# Mutating a nanobody against odorant binding protein 35

The target was odorant binding protein 35 from Cylas formicarius: MKYIIVLAATLAYATGAPVYTQEILDVHFACQNITEYFVPQTVFAQLEFQKVPPSDVDIPDNFDDHMFCMYSGLGFESDSGELDLAVAADKLKTLFVDPNNSAAIVSECAAPTQGLQDPVEVAGIFYFCTLPLYA

The starting nanobody, numbered sequentially along its chain, was: QVQLQESGGGLVQPGGSLRLSCAASGRTFSILYMSWFRQAPGKEREFVAVAFWSYDVTFYADSVQGRFTVSRDDAKNTVYLQMNSLKPEDTAVYYCAITTLETAGVGSAYWGQGTQVTVSA

The two are predicted to dock like this:
């Protein structure tokens, strides 16, 4: 007789993959439909699923433009590069190893962007600061 | 609740093929994406493939690109992993995971129990 593994499966979900919400997926694919923001999906797979160090990934020149499109579309980065930390923490929490740390992660990764006025540069710095904390 | 059942694992020689299945039962509404992971003895679990439901996009880990293919049968709530040109380093327990609209809202997914794939001469 097969065991129904519902309880074990539920516990296992805590181990080791980012969880993408419907909103994140919708914004990602909307950004991918804009030619200037398109980034090959293999880049995201390498960075976020395979955990390849960024120095070993062929990151295209428009990668930070894509991330700005994402963060603007998720409603937490302004055209002047300002980050709404409460919204960022809420939208990104399921990506992290511990969603309860989202506010701290976002605050820590927003600090190096303070005073920058290029929203694309802000998006890139913020993304790569948060990336090691992805599940 | 959703229950996942992997099947199709087994022993195969190098260069051989296997087709894994992951069948979902129960309330499987609003699937966002489905993933395959594997864990070899003494190693950390690693990503194999992901298929996004609404966007018809699939992508793979570098180590399996060109050898493995994900497909799905929406009528059966089942996804498949076709594994060709198998190598000893593909030996692992293979897990499927399904993220639904509901589970994504709480940062979780449903995971199966796994199916063993062994590639040896």
């Amino acid at each position: 007789m097969k065991y129904i593994i519902v309880l074990a499966a539920t516990l296992a979900y805590a181990t080791g993959a980012p969880v993408y919400t419907q909103e994140i997926l919708d914004v990602h694919f909307a950004c991918q439909n804009i030619t200037e923001y398109f980034v090959p999906q293999t880049v995201f797979a390498q960075l976020e699923f395979q955990k390849v160090p960024p120095s070993d990934v062929d990151i295209p020149d428009n990668f930070d433009d894509h991330m700005f499109c994402m963060y603007s579309g998720l409603g937490f980065e302004s055209d002047s590069g300002e980050l709404d930390l409460a919204v960022a923490a809420d939208k990104l929490k399921t990506l992290f190893v511990d969603p309860n740390n989202s506010a701290a992660i976002v605050s820590e990764c927003a600090a190096p962007t303070q005073g920058l006025q290029d929203p694309v540069e802000v998006a890139g710095i913020f993304y790569f600061c948060t990336l090691p904390l992805y599940a | 609740q959703v229950q996942l059942q992997e099947s199709g694992g087994g022993l195969v020689q190098p260069g051989g093929s296997l087709r894994l299945s992951c069948a979902a039962s129960g309330r499987t509404f609003s699937i966002l994406y489905m993933s395959w992971f594997r864990q070899a003895p003494g190693k950390e679990r690693e990503f194999v493939a992901v298929a996004f439901w609404s966007y018809d996009v699939t992508f793979y880990a570098d180590s399996v690109q060109g050898r493995f293919t994900v497909s799905r049968d929406d009528a059966k709530n089942t996804v498949y992993l076709q594994m060709n040109s198998l190598k000893p380093e593909d030996t692992a327990v293979y897990y499927c995971a399904i993220t639904t609209l509901e589970t994504a809202g709480v940062g979780s997914a449903y995971w199966g129990q796994g199916t063993q794939v062994t590639v040896s001469a």

Every structure and effect on binding described here was predicted by computation, not measured.

## Step 1: A104S + S108R

A104S + S108R, both in CDR3, ranked far lower than the starting design, which remained the current lead. Binder A104 had grazed target V19, Y20, T21 and T94, while binder S108 had brushed target Y13 and V19. The variant could not be placed reliably on the target, and neither mutation could be singled out as the cause.

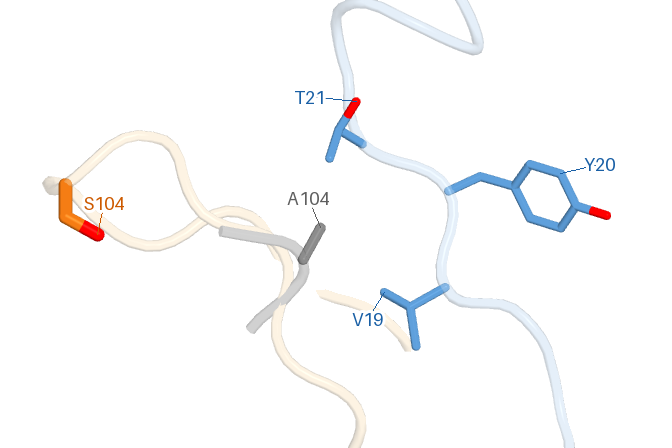
A104S is laid onto the earlier pose, with the old side chain gray, the new one orange, and target V19, Y20 and T21 blue. These views use one predicted model apiece and draw its polar contacts as dashes; a bond that most other predictions lack is treated as absent in the text.

## Step 2: S108F

S108F alone was predicted to diminish binding sharply and was discarded. An aromatic ring replaced a small serine that had only skimmed target Y13 and V19. No dependable model of the complex emerged, leaving the reason open.

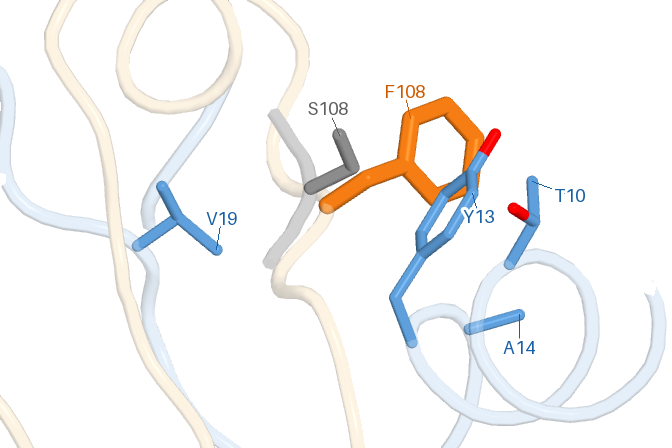
S108F is overlaid on the earlier pose beside target T10, Y13, A14 and V19.

## Step 3: F59I

With F59I in CDR2, computed binding went up, and the variant became the current lead. The phenylalanine had rested against target Q41, A45 and F49, whereas isoleucine kept only Q41. Binder W111 also lost its contact with target A12. A smaller side chain may have suited this helical surface, but the contacts alone did not explain the gain.

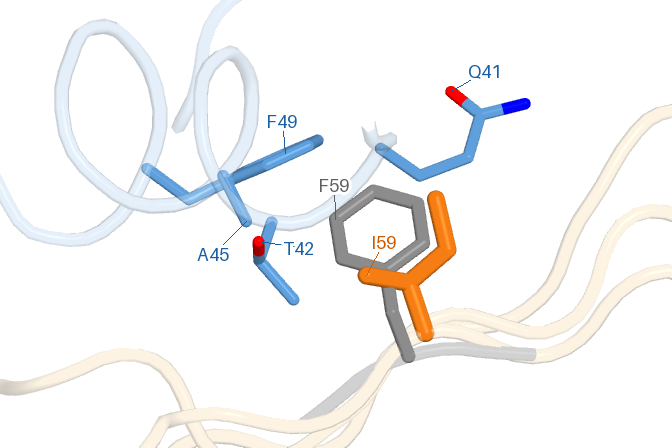
F59I is shown with target Q41, T42, A45 and F49.

## Step 4: G105D

G105D in CDR3 was predicted to boost binding and joined F59I in the current lead. Glycine had made no consistent contact, and aspartate only just reached target T94. Replacing glycine restricts a loop's flexibility, and aspartate adds negative charge, but so faint a contact did not reveal whether either mattered.

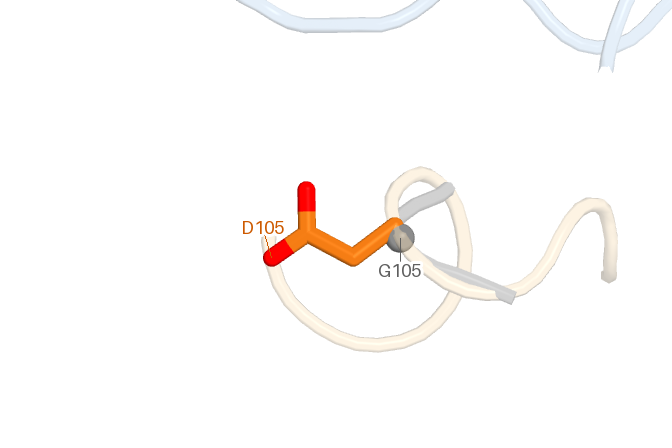
G105D is shown with no target residue near enough to draw.

## Step 5: Y55H

Y55H in CDR2 ranked lower than the current lead and was dropped. Tyrosine had lain against target L25 and F29 while hydrogen bonding to target D26. The shorter histidine preserved both hydrophobic contacts but lacked the hydrogen bond, which may have contributed to the decline in this design.

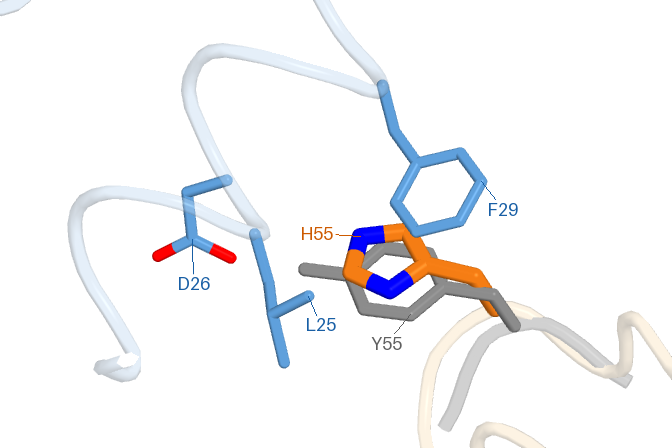
Y55H appears with target L25, D26 and F29, with the old binder laid onto the new pose.

## Step 6: Y55L

Y55L sent computed binding far down, so tyrosine stayed. Leucine offered neither the ring that had met target L25 and F29 nor a polar group for target D26. Hydrophobic character alone was apparently insufficient here, although the pose was too uncertain to show what leucine did.

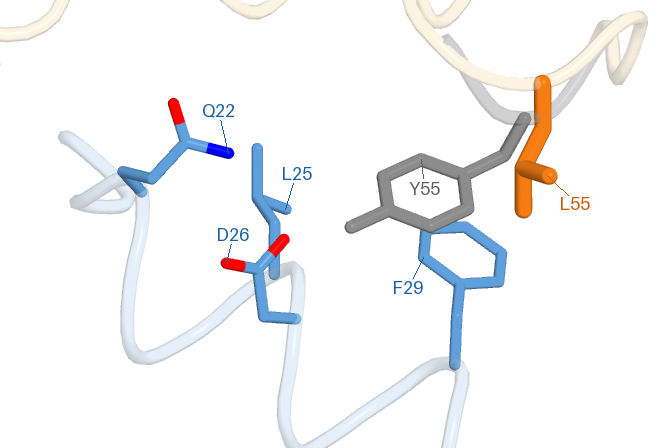
Y55L is superimposed on the earlier pose with target Q22, L25, D26 and F29.

## Step 7: F52T

F52T in CDR2 ranked far lower and was set aside. The phenylalanine had pressed against target L25 and F29, two hydrophobic residues one helical turn apart. The variant had no trustworthy pose, but the small, polar threonine plausibly could not cover that patch as the ring had.

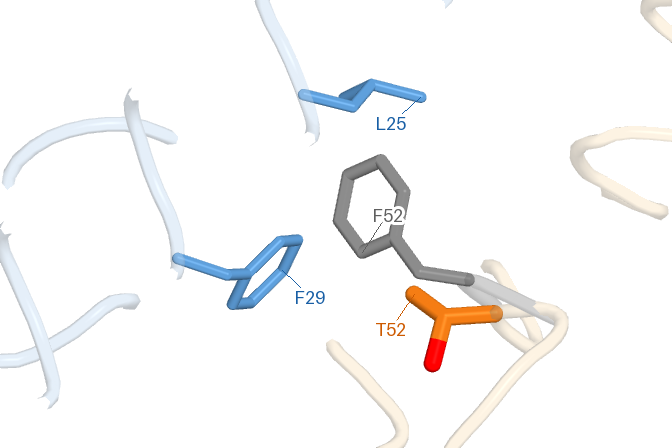
F52T is laid onto the earlier pose next to target L25 and F29.

## Step 8: I59T + L101E

I59T + L101E was predicted to boost binding, and both mutations entered the current lead. In CDR2, T59 retained isoleucine's contact with target Q41 and added target T42. In CDR3, E101 sat against target Q22, as leucine had. Each mutation put a polar side chain beside polar target residues, a plausibly better match, but their separate contributions remained unknown.

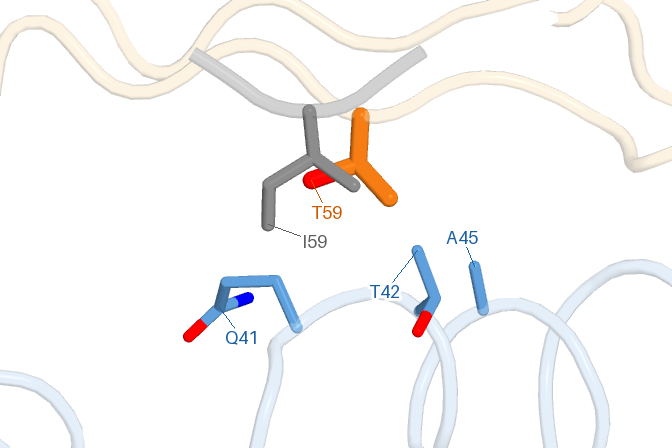
I59T is shown with target Q41, T42 and A45.

## Step 9: Y55V + D105H

Y55V + D105H left computed binding about unchanged and was not adopted. In the current lead, binder Y55 contacted target L25, D26 and F29 and hydrogen bonded to both the side chain and backbone of D26. Valine kept only target F29, while H105 grazed target T94 as aspartate had.

The contacts did not explain why this loss was tolerated when Y55H and Y55L were not. D105H might have compensated, or the mutations from step 8 might have reduced reliance on the tyrosine.

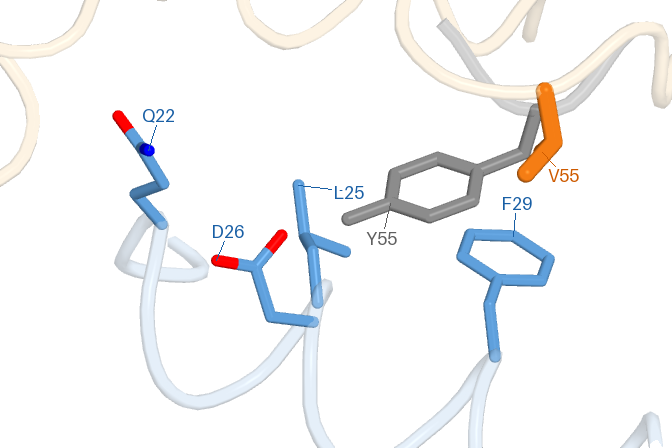
Y55V is shown with target Q22, L25, D26 and F29.

## Step 10: F29D + S108Y

Computed binding went down steeply with the binder mutations F29D + S108Y, and the current lead stood. The binder's own F29, in CDR1, had no stable contact with the target, and S108 only brushed target V19. The variant could not be positioned with confidence, so no new contacts were available to explain the fall.

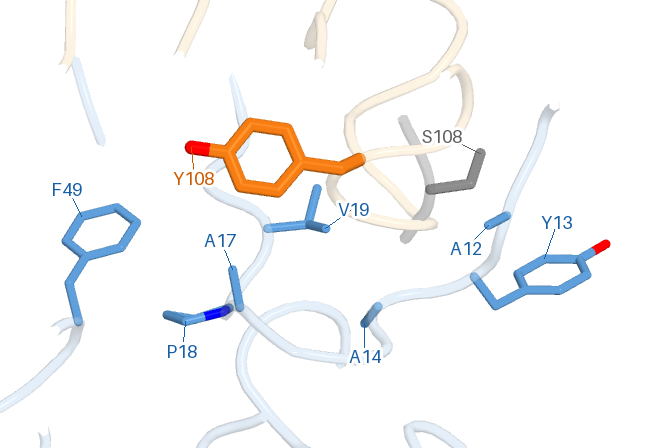
S108Y is overlaid on the earlier pose among target residues including Y13, A17, V19 and F49.

## Step 11: L32P

L32P in CDR1 was predicted to diminish binding greatly and was rejected. Leucine had nestled against target Q22, whereas proline made only glancing contact with target Q22 and L25. Binder Y55 also lost its hydrogen bond to the backbone of target D26. Proline constrains the main chain and lacks an amide hydrogen, so it may have reshaped the loop and disturbed the neighboring fit.

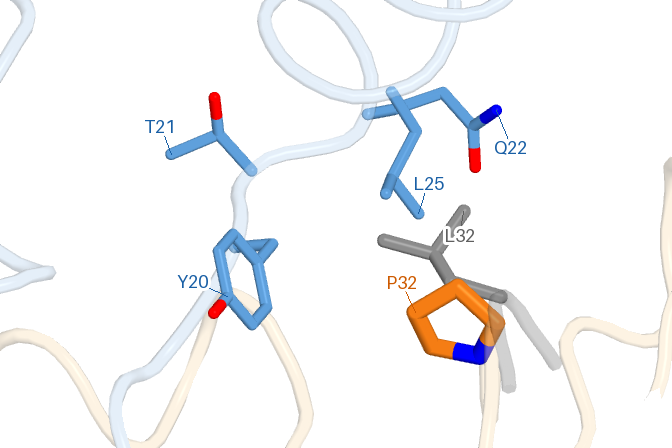
L32P is shown with target Y20, T21, Q22 and L25.

## Step 12: F29D + S30D

F29D + S30D in the binder's CDR1 ranked about level with the current lead and was not kept. Neither position engaged the target consistently before or after, which probably explained why two added negative charges mattered so little.

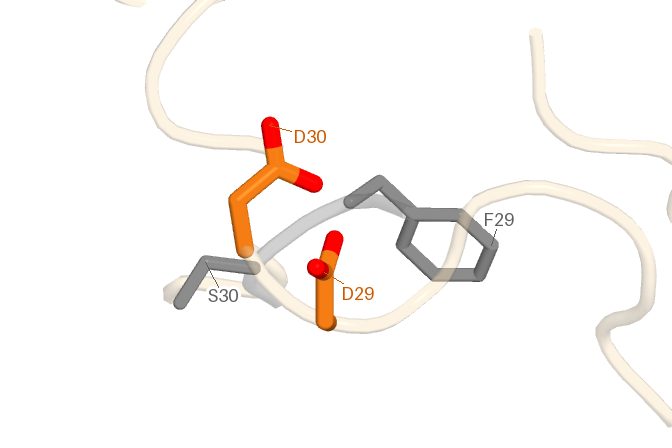
Binder F29D + S30D is shown with no target residue close enough to draw.

## Step 13: S108Y

S108Y alone made no appreciable difference to computed binding and was not carried forward. Tyrosine skimmed target V19 as serine had, and binder W111 gained a contact with target G16. A large ring could therefore be accommodated in this design, so size alone could not account for the result of S108F in the starting sequence.

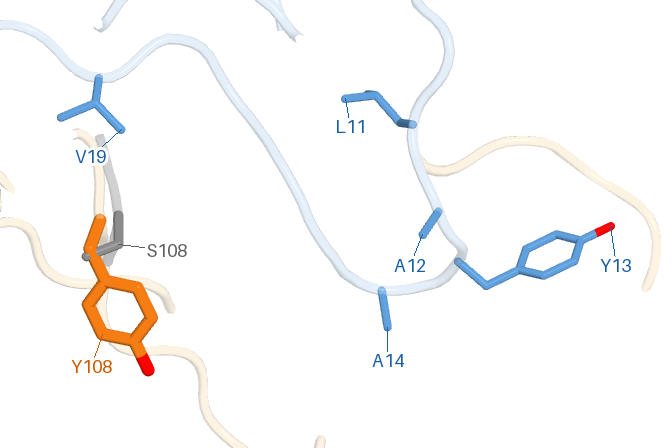
S108Y is shown with target L11, A12, Y13, A14 and V19.

## Step 14: Y33E

Y33E in CDR1 ranked far lower, leaving the current lead in place. Glutamate preserved the hydrogen bond to the backbone of target Y20 but gave up the ring's packing against target Y20 and L25. Elsewhere, binder F37 parted from target F49, and binder Y55 lost its bond to the backbone of target D26, although binder T59 gained target A45. The pattern suggested that the aromatic surface mattered and that a hydrogen bond alone could not replace it.

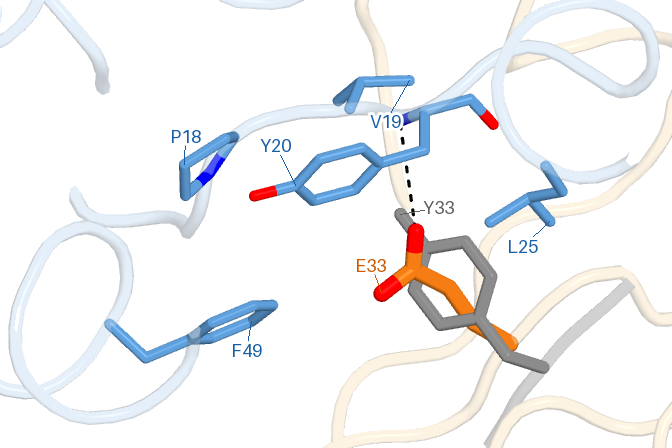
Y33E is shown with target P18, V19, Y20, L25 and F49.

## Step 15: F29D

With binder F29D alone, computed binding held roughly steady, and the current lead was retained. Neither side chain made a lasting target contact, though binder W111 picked up target T15. F29D and S108Y were thus each about neutral in the same design in which their combination had ranked far lower. The contacts did not explain this, but it showed that predicted effects need not add up.

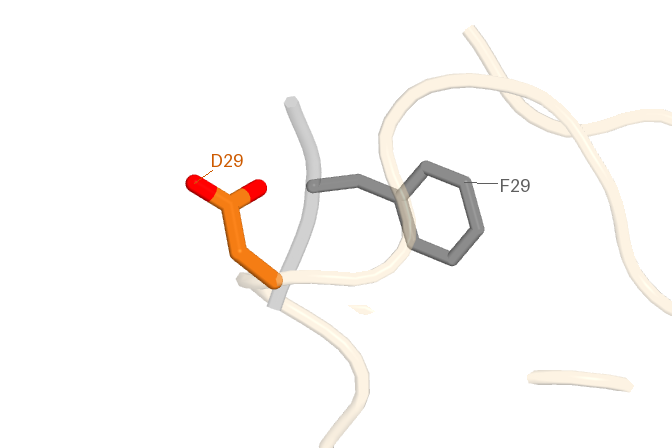
Binder F29D appears with the old binder laid onto the new pose and no target residue near enough to draw.

## The final design

The best design was the one from step 8, carrying F59T + L101E + G105D relative to the start. It ranked far higher than the starting nanobody, and its interface was predicted with confidence.

Its sequence was: QVQLQESGGGLVQPGGSLRLSCAASGRTFSILYMSWFRQAPGKEREFVAVAFWSYDVTTYADSVQGRFTVSRDDAKNTVYLQMNSLKPEDTAVYYCAITTEETADVGSAYWGQGTQVTVSA

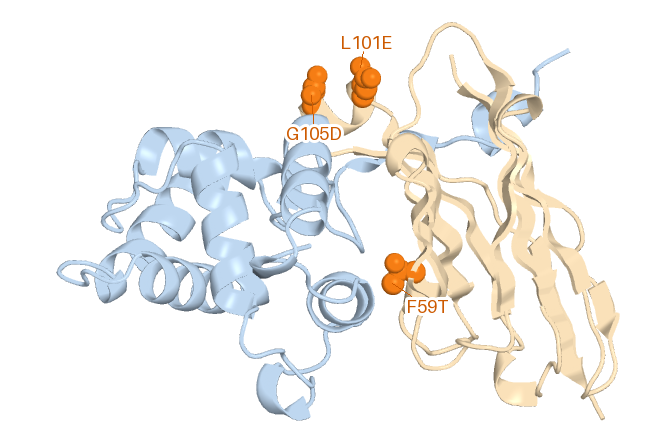
The whole final complex is shown with the target pale blue, the binder pale orange, and the side chains of F59T + L101E + G105D as orange spheres.

## What the predictions favored

The predictions favored aromatic binder side chains over the hydrophobic patch formed by target Y20, L25 and F29, particularly Y33 and F52. Binder Y55 added hydrogen bonds to target D26 and outranked histidine and leucine, although valine was tolerated alongside D105H in a later design.

Beside target Q41, isoleucine outranked phenylalanine at binder position 59, and polar T59 paired with E101, next to target Q22, ranked higher still. Aspartate was preferred to glycine at binder position 105 despite scant contact. Binder F37, F47 and V50 covered target F49, and binder D62 hydrogen bonded to target Q46 and Q50, but no step tested these positions.

The changes to avoid were proline at binder position 32 and the exchange of rings for polar side chains in Y33E and F52T. Acidic residues at binder positions 29 and 30 brought no predicted gain. Serine remained the safest choice at position 108, where larger residues were neutral at best and otherwise appeared in designs that ranked far lower.